Designing a nanobody against SirA

The surface this nanobody covers is mostly helical, a patch of aromatic and aliphatic side chains interspersed with charged and polar ones. It belongs to SirA, the sporulation inhibitor of replication protein from Alkalibacillus. Every structure here is predicted, and every verdict on binding is computed from those structures rather than measured.

Target sequence: MYQYSLYFVKPDYVNDFYYKVDVLYRFLKQCHDNILDEQLISTVLDQPSFMHFIQAWAYYDQSHQYLAQLDQQKVVLHKGQEQIVVTGNDEAINVYTQSFSQLEHVLFPWLKQWNPRTFIVNYDTLECGWILPLTNRAFDITI

Starting nanobody: EVQLVESGGGVVQPGGSLRLSCVASRIDISDWTMAWYRQTPGNQRDWLATIFSDWVHIYADSVKGRFTVSRDNAKNTVYLQMNSLRPEDTALYYCRDTDNGYWGQGTLVTVSS

The predicted pose of the binder on its target:
Amino acid sequence: MYQYSLYFVKPDYVNDFYYKVDVLYRFLKQCHDNILDEQLISTVLDQPSFMHFIQAWAYYDQSHQYLAQLDQQKVVLHKGQEQIVVTGNDEAINVYTQSFSQLEHVLFPWLKQWNPRTFIVNYDTLECGWILPLTNRAFDITI
Amino acid sequence: EVQLVESGGGVVQPGGSLRLSCVASRIDISDWTMAWYRQTPGNQRDWLATIFSDWVHIYADSVKGRFTVSRDNAKNTVYLQMNSLRPEDTALYYCRDTDNGYWGQGTLVTVSS
């Protein structure tokens, strides 16, 4: 399974980091490696609530195409042989999928509505990016 | 070997200003995230400010509005402009390259009435 970490950048900093993906990645890697001060992290990132994340997803997925099982600090989503595991900590929501395509089809539609400032990282493949593309208009204004 | 050397510390009255400098050698700081910390005796180092790029600066609540971080890439130097200084700002001030893990040796700031 592939692990994807979801981070929620505060609105004040989204435009500042939009075209600085490498700078943001290095910051998030340092958060992931637990070497940054908590106040610094909380200044840049919203702290996710695992239960609020799961509740928001459950509200969005009213078709109930996936069966959810809550086990301590994780949720397992089932649809036939397909499985998605979601966990959380103070800095990130971690999603374990069988493919990126599964992540895109299951979670991205509601993530784009629920928190368009989500930044996604796979530390094993060094892939990262924003859930929604931002326009250059806001960036051009600040330069 | 890489070195970060802080300077500009000294004794100042409450309400005064100081500008700290951090000159780097054997590393080009232009692309790296740089930060300022301070430490009082018997305490951990406190984060104060970070400069992620020329455009992105962030500050701890205790110094927001009073301190400004900046850099001059031509001089390979990071600055901390400290205004409206208070006695509680008395500390040893450190520069850090957070991406590469380097620390300076510190410069002492004393704010006394």

Numbering runs sequentially along each chain, without an antibody scheme. At the start, the binder's CDR2 loop lays F52, V56 and I58 across the nonpolar patch, while its framework residues Y37 and W47 meet the stretch around target D37. CDR1 and CDR3 both reach target R26. Each variant is built on the best design so far, the incumbent, and judged against it.

1. What happens with F52L, in the binder's CDR2? The variant comes out ahead in the prediction and becomes the incumbent. Phenylalanine lies against target F17, V23, F27 and V44, and leucine keeps all but V44. Elsewhere, binder T33 gains a hydrogen bond to target Q30 and binder T50 meets target L40, though some other contacts lapse. The smaller side chain may let the surrounding surfaces settle together.

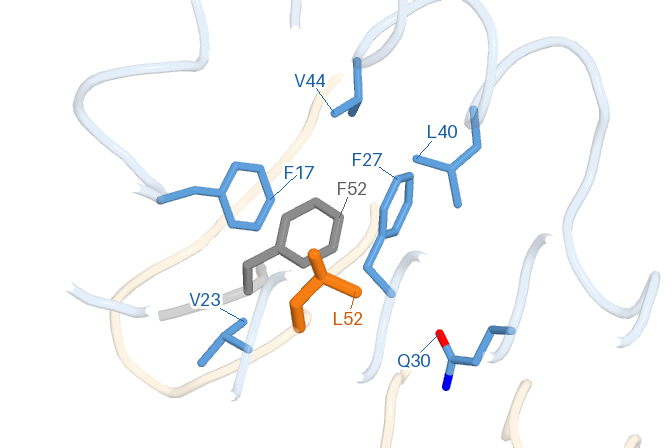
F52L with target F17, V23, F27, Q30, L40 and V44; in close-ups the old side chain is gray, the new one orange and the target's residues blue. Throughout, dashed lines are the polar contacts of just the one model drawn; the text goes by what most predictions agree on, which may be fewer bonds.

2. How does S53P fare next door? It ranks better and is kept. Serine rests against target V23, whereas proline only grazes V23 and R26. However, binder D54 gains a backbone hydrogen bond to target K20 and contact with V23, while binder W55 and V56 leave that lysine. Proline restricts the backbone, so the benefit plausibly comes from the shape of the loop.

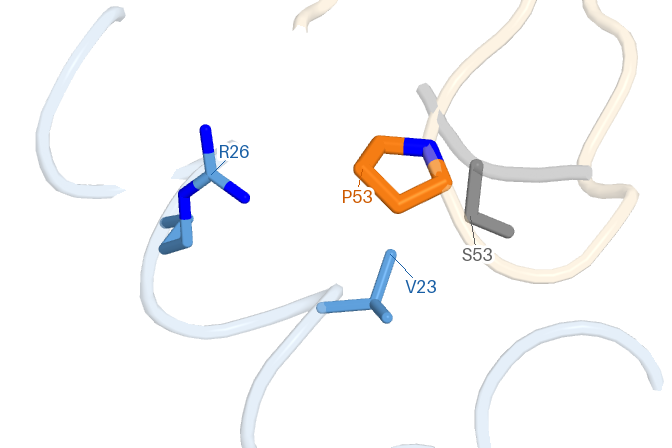
S53P with target V23 and R26.

3. What if P53W puts tryptophan at the same position? The calculation disfavors it, and proline stays. The large ring makes fuller contact, lying against target D22, V23 and R26, but the backbone hydrogen bond from binder D54 to target K20 disappears. The added surface apparently fails to repay the disturbance to the loop.

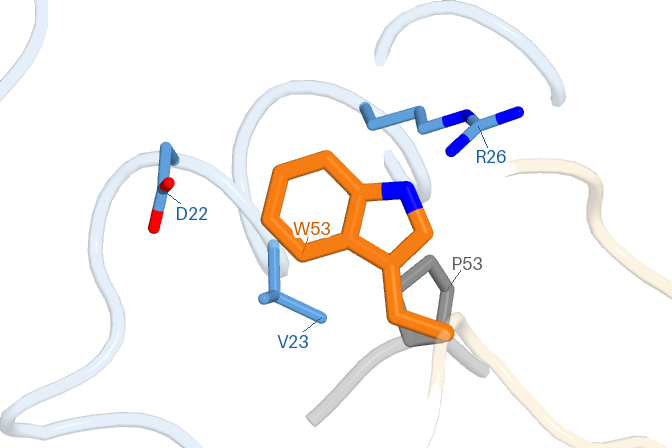
P53W with target D22, V23 and R26.

4. Where does I58T leave the design? It falls far behind in the prediction and is discarded. Binder I58 nestles among target Y13, L40, T43 and V44. With threonine, the binder cannot be placed reliably, so there are no new contacts to interpret. A shorter side chain bearing a hydroxyl is probably a poor match for this largely nonpolar site.

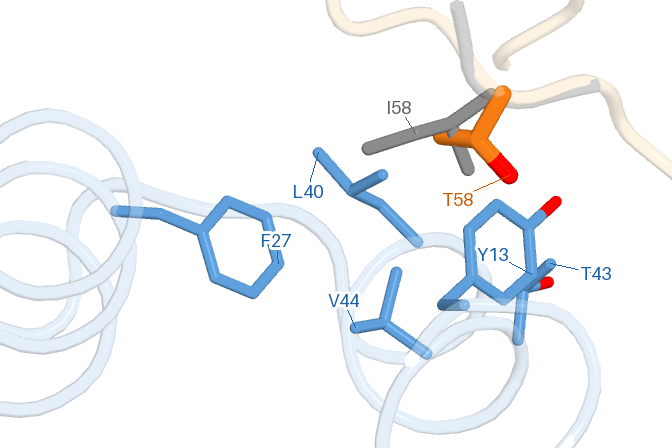
I58T, laid onto the earlier design's pose, with target Y13, F27, L40, T43 and V44.

5. Does one extra methylene, in D54E, make a difference? This replacement is predicted to strengthen binding and is carried forward. Either acid forms the backbone hydrogen bond to target K20, leans on K20 and V23, and sits near the like charge of D22. The visible gain is next door, where binder P53 settles against target V23. Perhaps the longer side chain allows an easier fit.

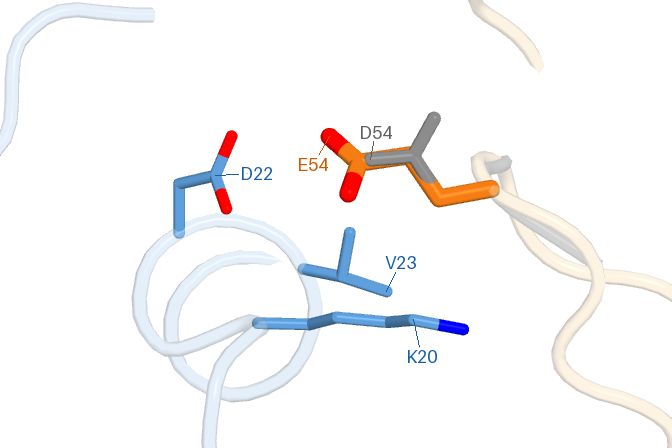
D54E with target K20, D22 and V23.

6. What about H57K, also in CDR2? The ranking hardly moves, so histidine remains. Both residues only brush target Y13, and the positive charge of lysine finds no evident partner.

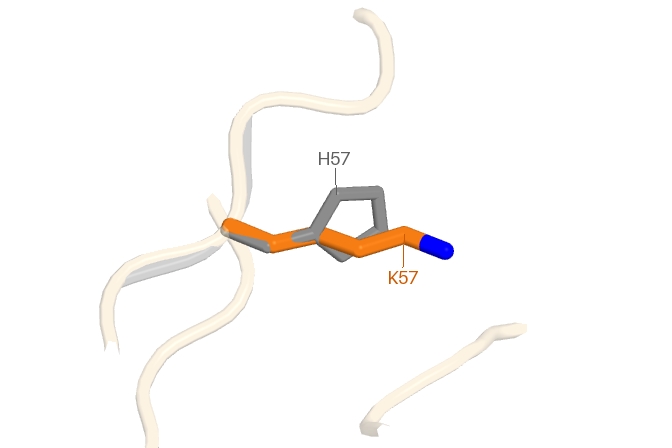
H57K, with no target residue close enough to be drawn.

7. How does D31N+E54A+T98N, spanning all three CDRs, compare? It is far inferior by the score, and the incumbent stands. Binder N31 keeps the backbone hydrogen bond to target R26, and binder N98, like threonine, skims target I35 and L36. Binder A54 still holds target K20 but loses V23. That loss may contribute, as may removing acids near the target's basic K20 and R26, but the replacements cannot be judged separately.

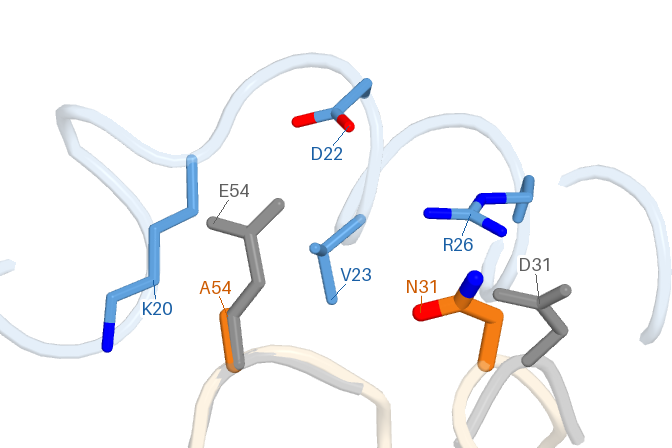
E54A and D31N with target K20, D22, V23 and R26.

8. What should we expect from T50S+I58L+Y59I? The variant ranks far worse, and none of it is kept. Binder S50 has only a glancing contact with target L40, where threonine sits snugly. Binder L58 retains target Y13, F27, L40 and V44 but loses T43, while binder position 59 stays peripheral. The hydrogen bond between binder T33 and target Q30 also goes. Together these changes seem to loosen the fit, though no single culprit is isolated.

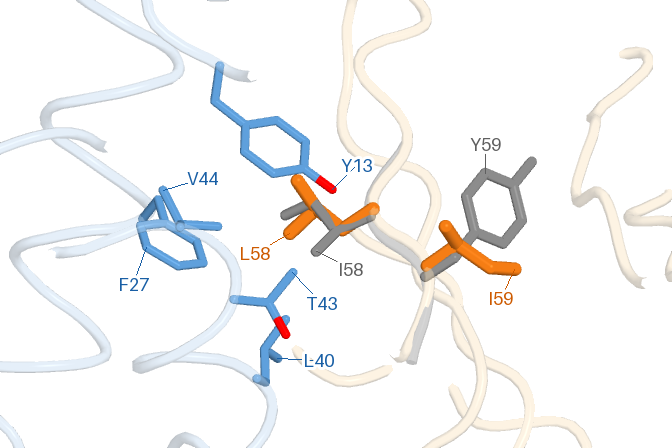
I58L and Y59I with target Y13, F27, L40, T43 and V44.

9. Does removing a CDR1 charge with D28N matter? The prediction is essentially level, and the incumbent is retained. Neither aspartate nor asparagine makes lasting contact with the target, which fits the outcome.

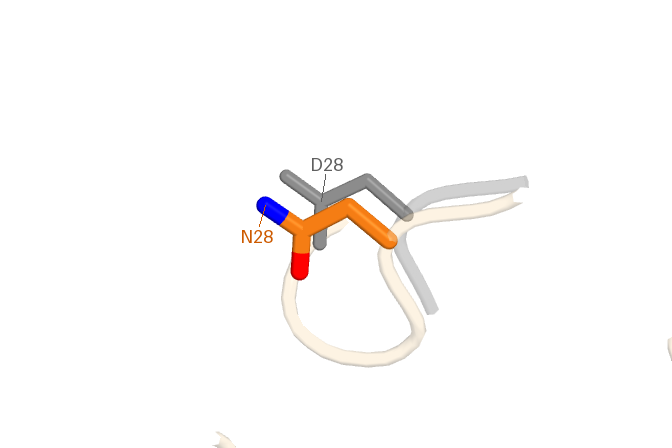
D28N, with no target residue near enough to be drawn.

10. And if that replacement comes in company, as D28N+W32N+W55D? The calculation favors the combination, and all three replacements enter the incumbent. Binder W32 gives up a faint contact with target R26, and none of the new residues steadily engages the target. Binder D31, however, gains a salt bridge to target R26, suggesting an indirect effect. Since D28N alone is neutral, one or both tryptophan replacements are probably involved, but their shares are unknown.

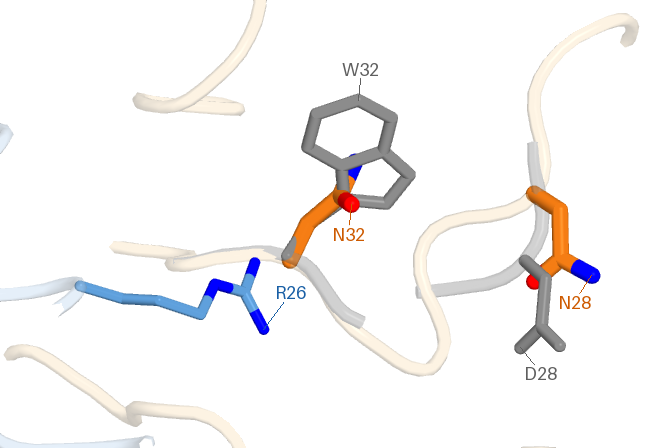
W32N and D28N with target R26.

11. What comes of V56A, back in CDR2? It is predicted to weaken binding, so valine stays. Alanine still meets target F17, and binder I58 even gains contact with target F27, so the contacts alone do not explain the result. Valine may simply bury more nonpolar surface.

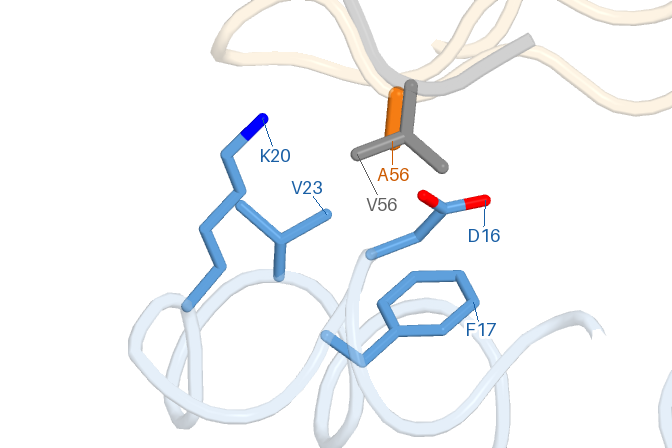
V56A with target D16, F17, K20 and V23.

12. What does E54Q do by exchanging an acid for an amide? It roughly ties with the incumbent, which keeps glutamate. Glutamine preserves the backbone hydrogen bond to target K20 and the contacts with K20 and V23, and adds a hydrogen bond to target D22. With glutamate ahead of aspartate and level with glutamine, length appears to matter more here than charge.

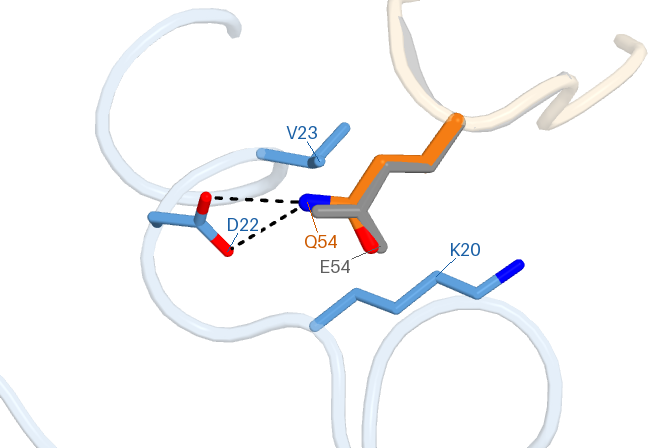
E54Q with target K20, D22 and V23.

13. How is T33H received in CDR1? It is about equal by the score and is not adopted. Histidine maintains the hydrogen bond to target Q30 and presses against R26 and Q30, but binder T50 loses its contact with target L40. The gain and the loss may cancel.

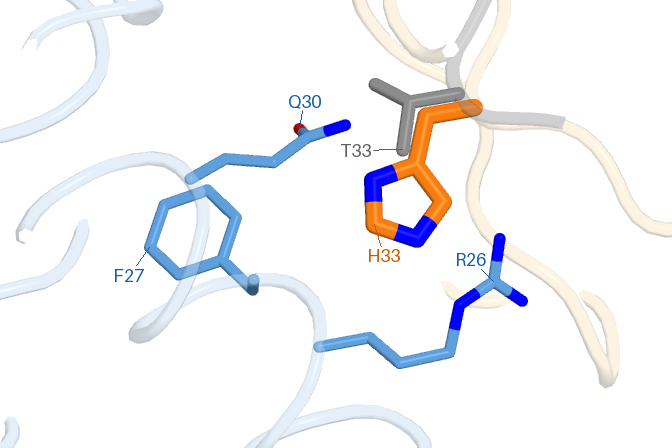
T33H with target R26, F27 and Q30.

14. What follows from L52I+P53L+Y59V, all in CDR2? The variant comes out far behind in the prediction and is dropped. Binder I52 keeps target V23 and F27 but loses F17, while binder positions 53 and 59 still make only light contact. Binder E54 loses its hold on target K20, hydrogen bond included, and binder D31 loses its salt bridge to target R26. New contacts from binder D55, V56 and I58 do not compensate. The lost hydrogen bond echoes P53W and suggests that proline organizes the loop, although this variant cannot establish that.

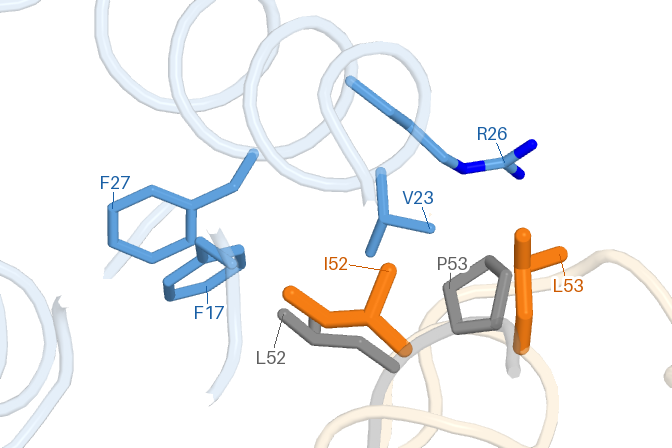
L52I and P53L with target F17, V23, R26 and F27.

15. What is the effect of D31F in CDR1? The variant ranks about the same, and aspartate stays. Phenylalanine forfeits the salt bridge to target R26 but keeps the backbone hydrogen bond. The bridge therefore looks dispensable, a reason for caution in crediting it with the gain in variant 10.

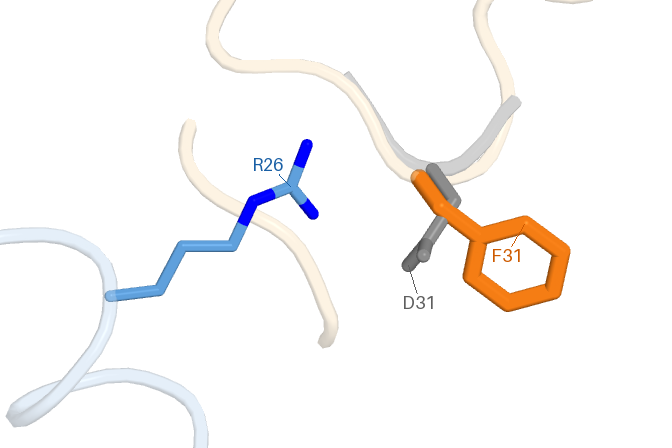
D31F with target R26.

The best design overall is variant 10, which carries D28N+W32N+F52L+S53P+D54E+W55D. It ranks far better than the starting nanobody, and its interface is predicted with confidence.

Final sequence: EVQLVESGGGVVQPGGSLRLSCVASRINISDNTMAWYRQTPGNQRDWLATILPEDVHIYADSVKGRFTVSRDNAKNTVYLQMNSLRPEDTALYYCRDTDNGYWGQGTLVTVSS

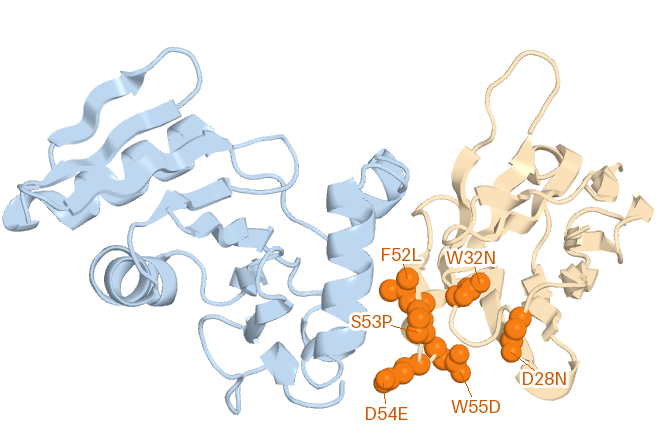
The whole final complex, with the target pale blue, the binder pale orange and the side chains that differ from the start as orange spheres.

What, then, does SirA want from a binder? The predictions favor a closely fitted nonpolar CDR2: leucine at 52 against target F17, V23 and F27, valine at 56 against target F17, and isoleucine at 58 among target Y13, L40, T43 and V44. They also favor proline at binder position 53, followed by glutamate or glutamine, which lies along target K20 and V23 and forms a backbone hydrogen bond to the lysine.

Around this core, the favored design sets binder Y37 against target D37, and binder W47 and T50 against target L40. Binder D31, T33 and D99 supply polar partners for target R26 and Q30. Binder positions 28, 31, 33 and 57 tolerate the single replacements tried, and small polar residues at 32 and 55 are favored as part of a combination.

The calculations argue against threonine at binder position 58, alanine at 56 and a bulky residue in place of P53. Across this surface, they appear to reward the fit and shape of CDR2 more than the mere addition of contacts.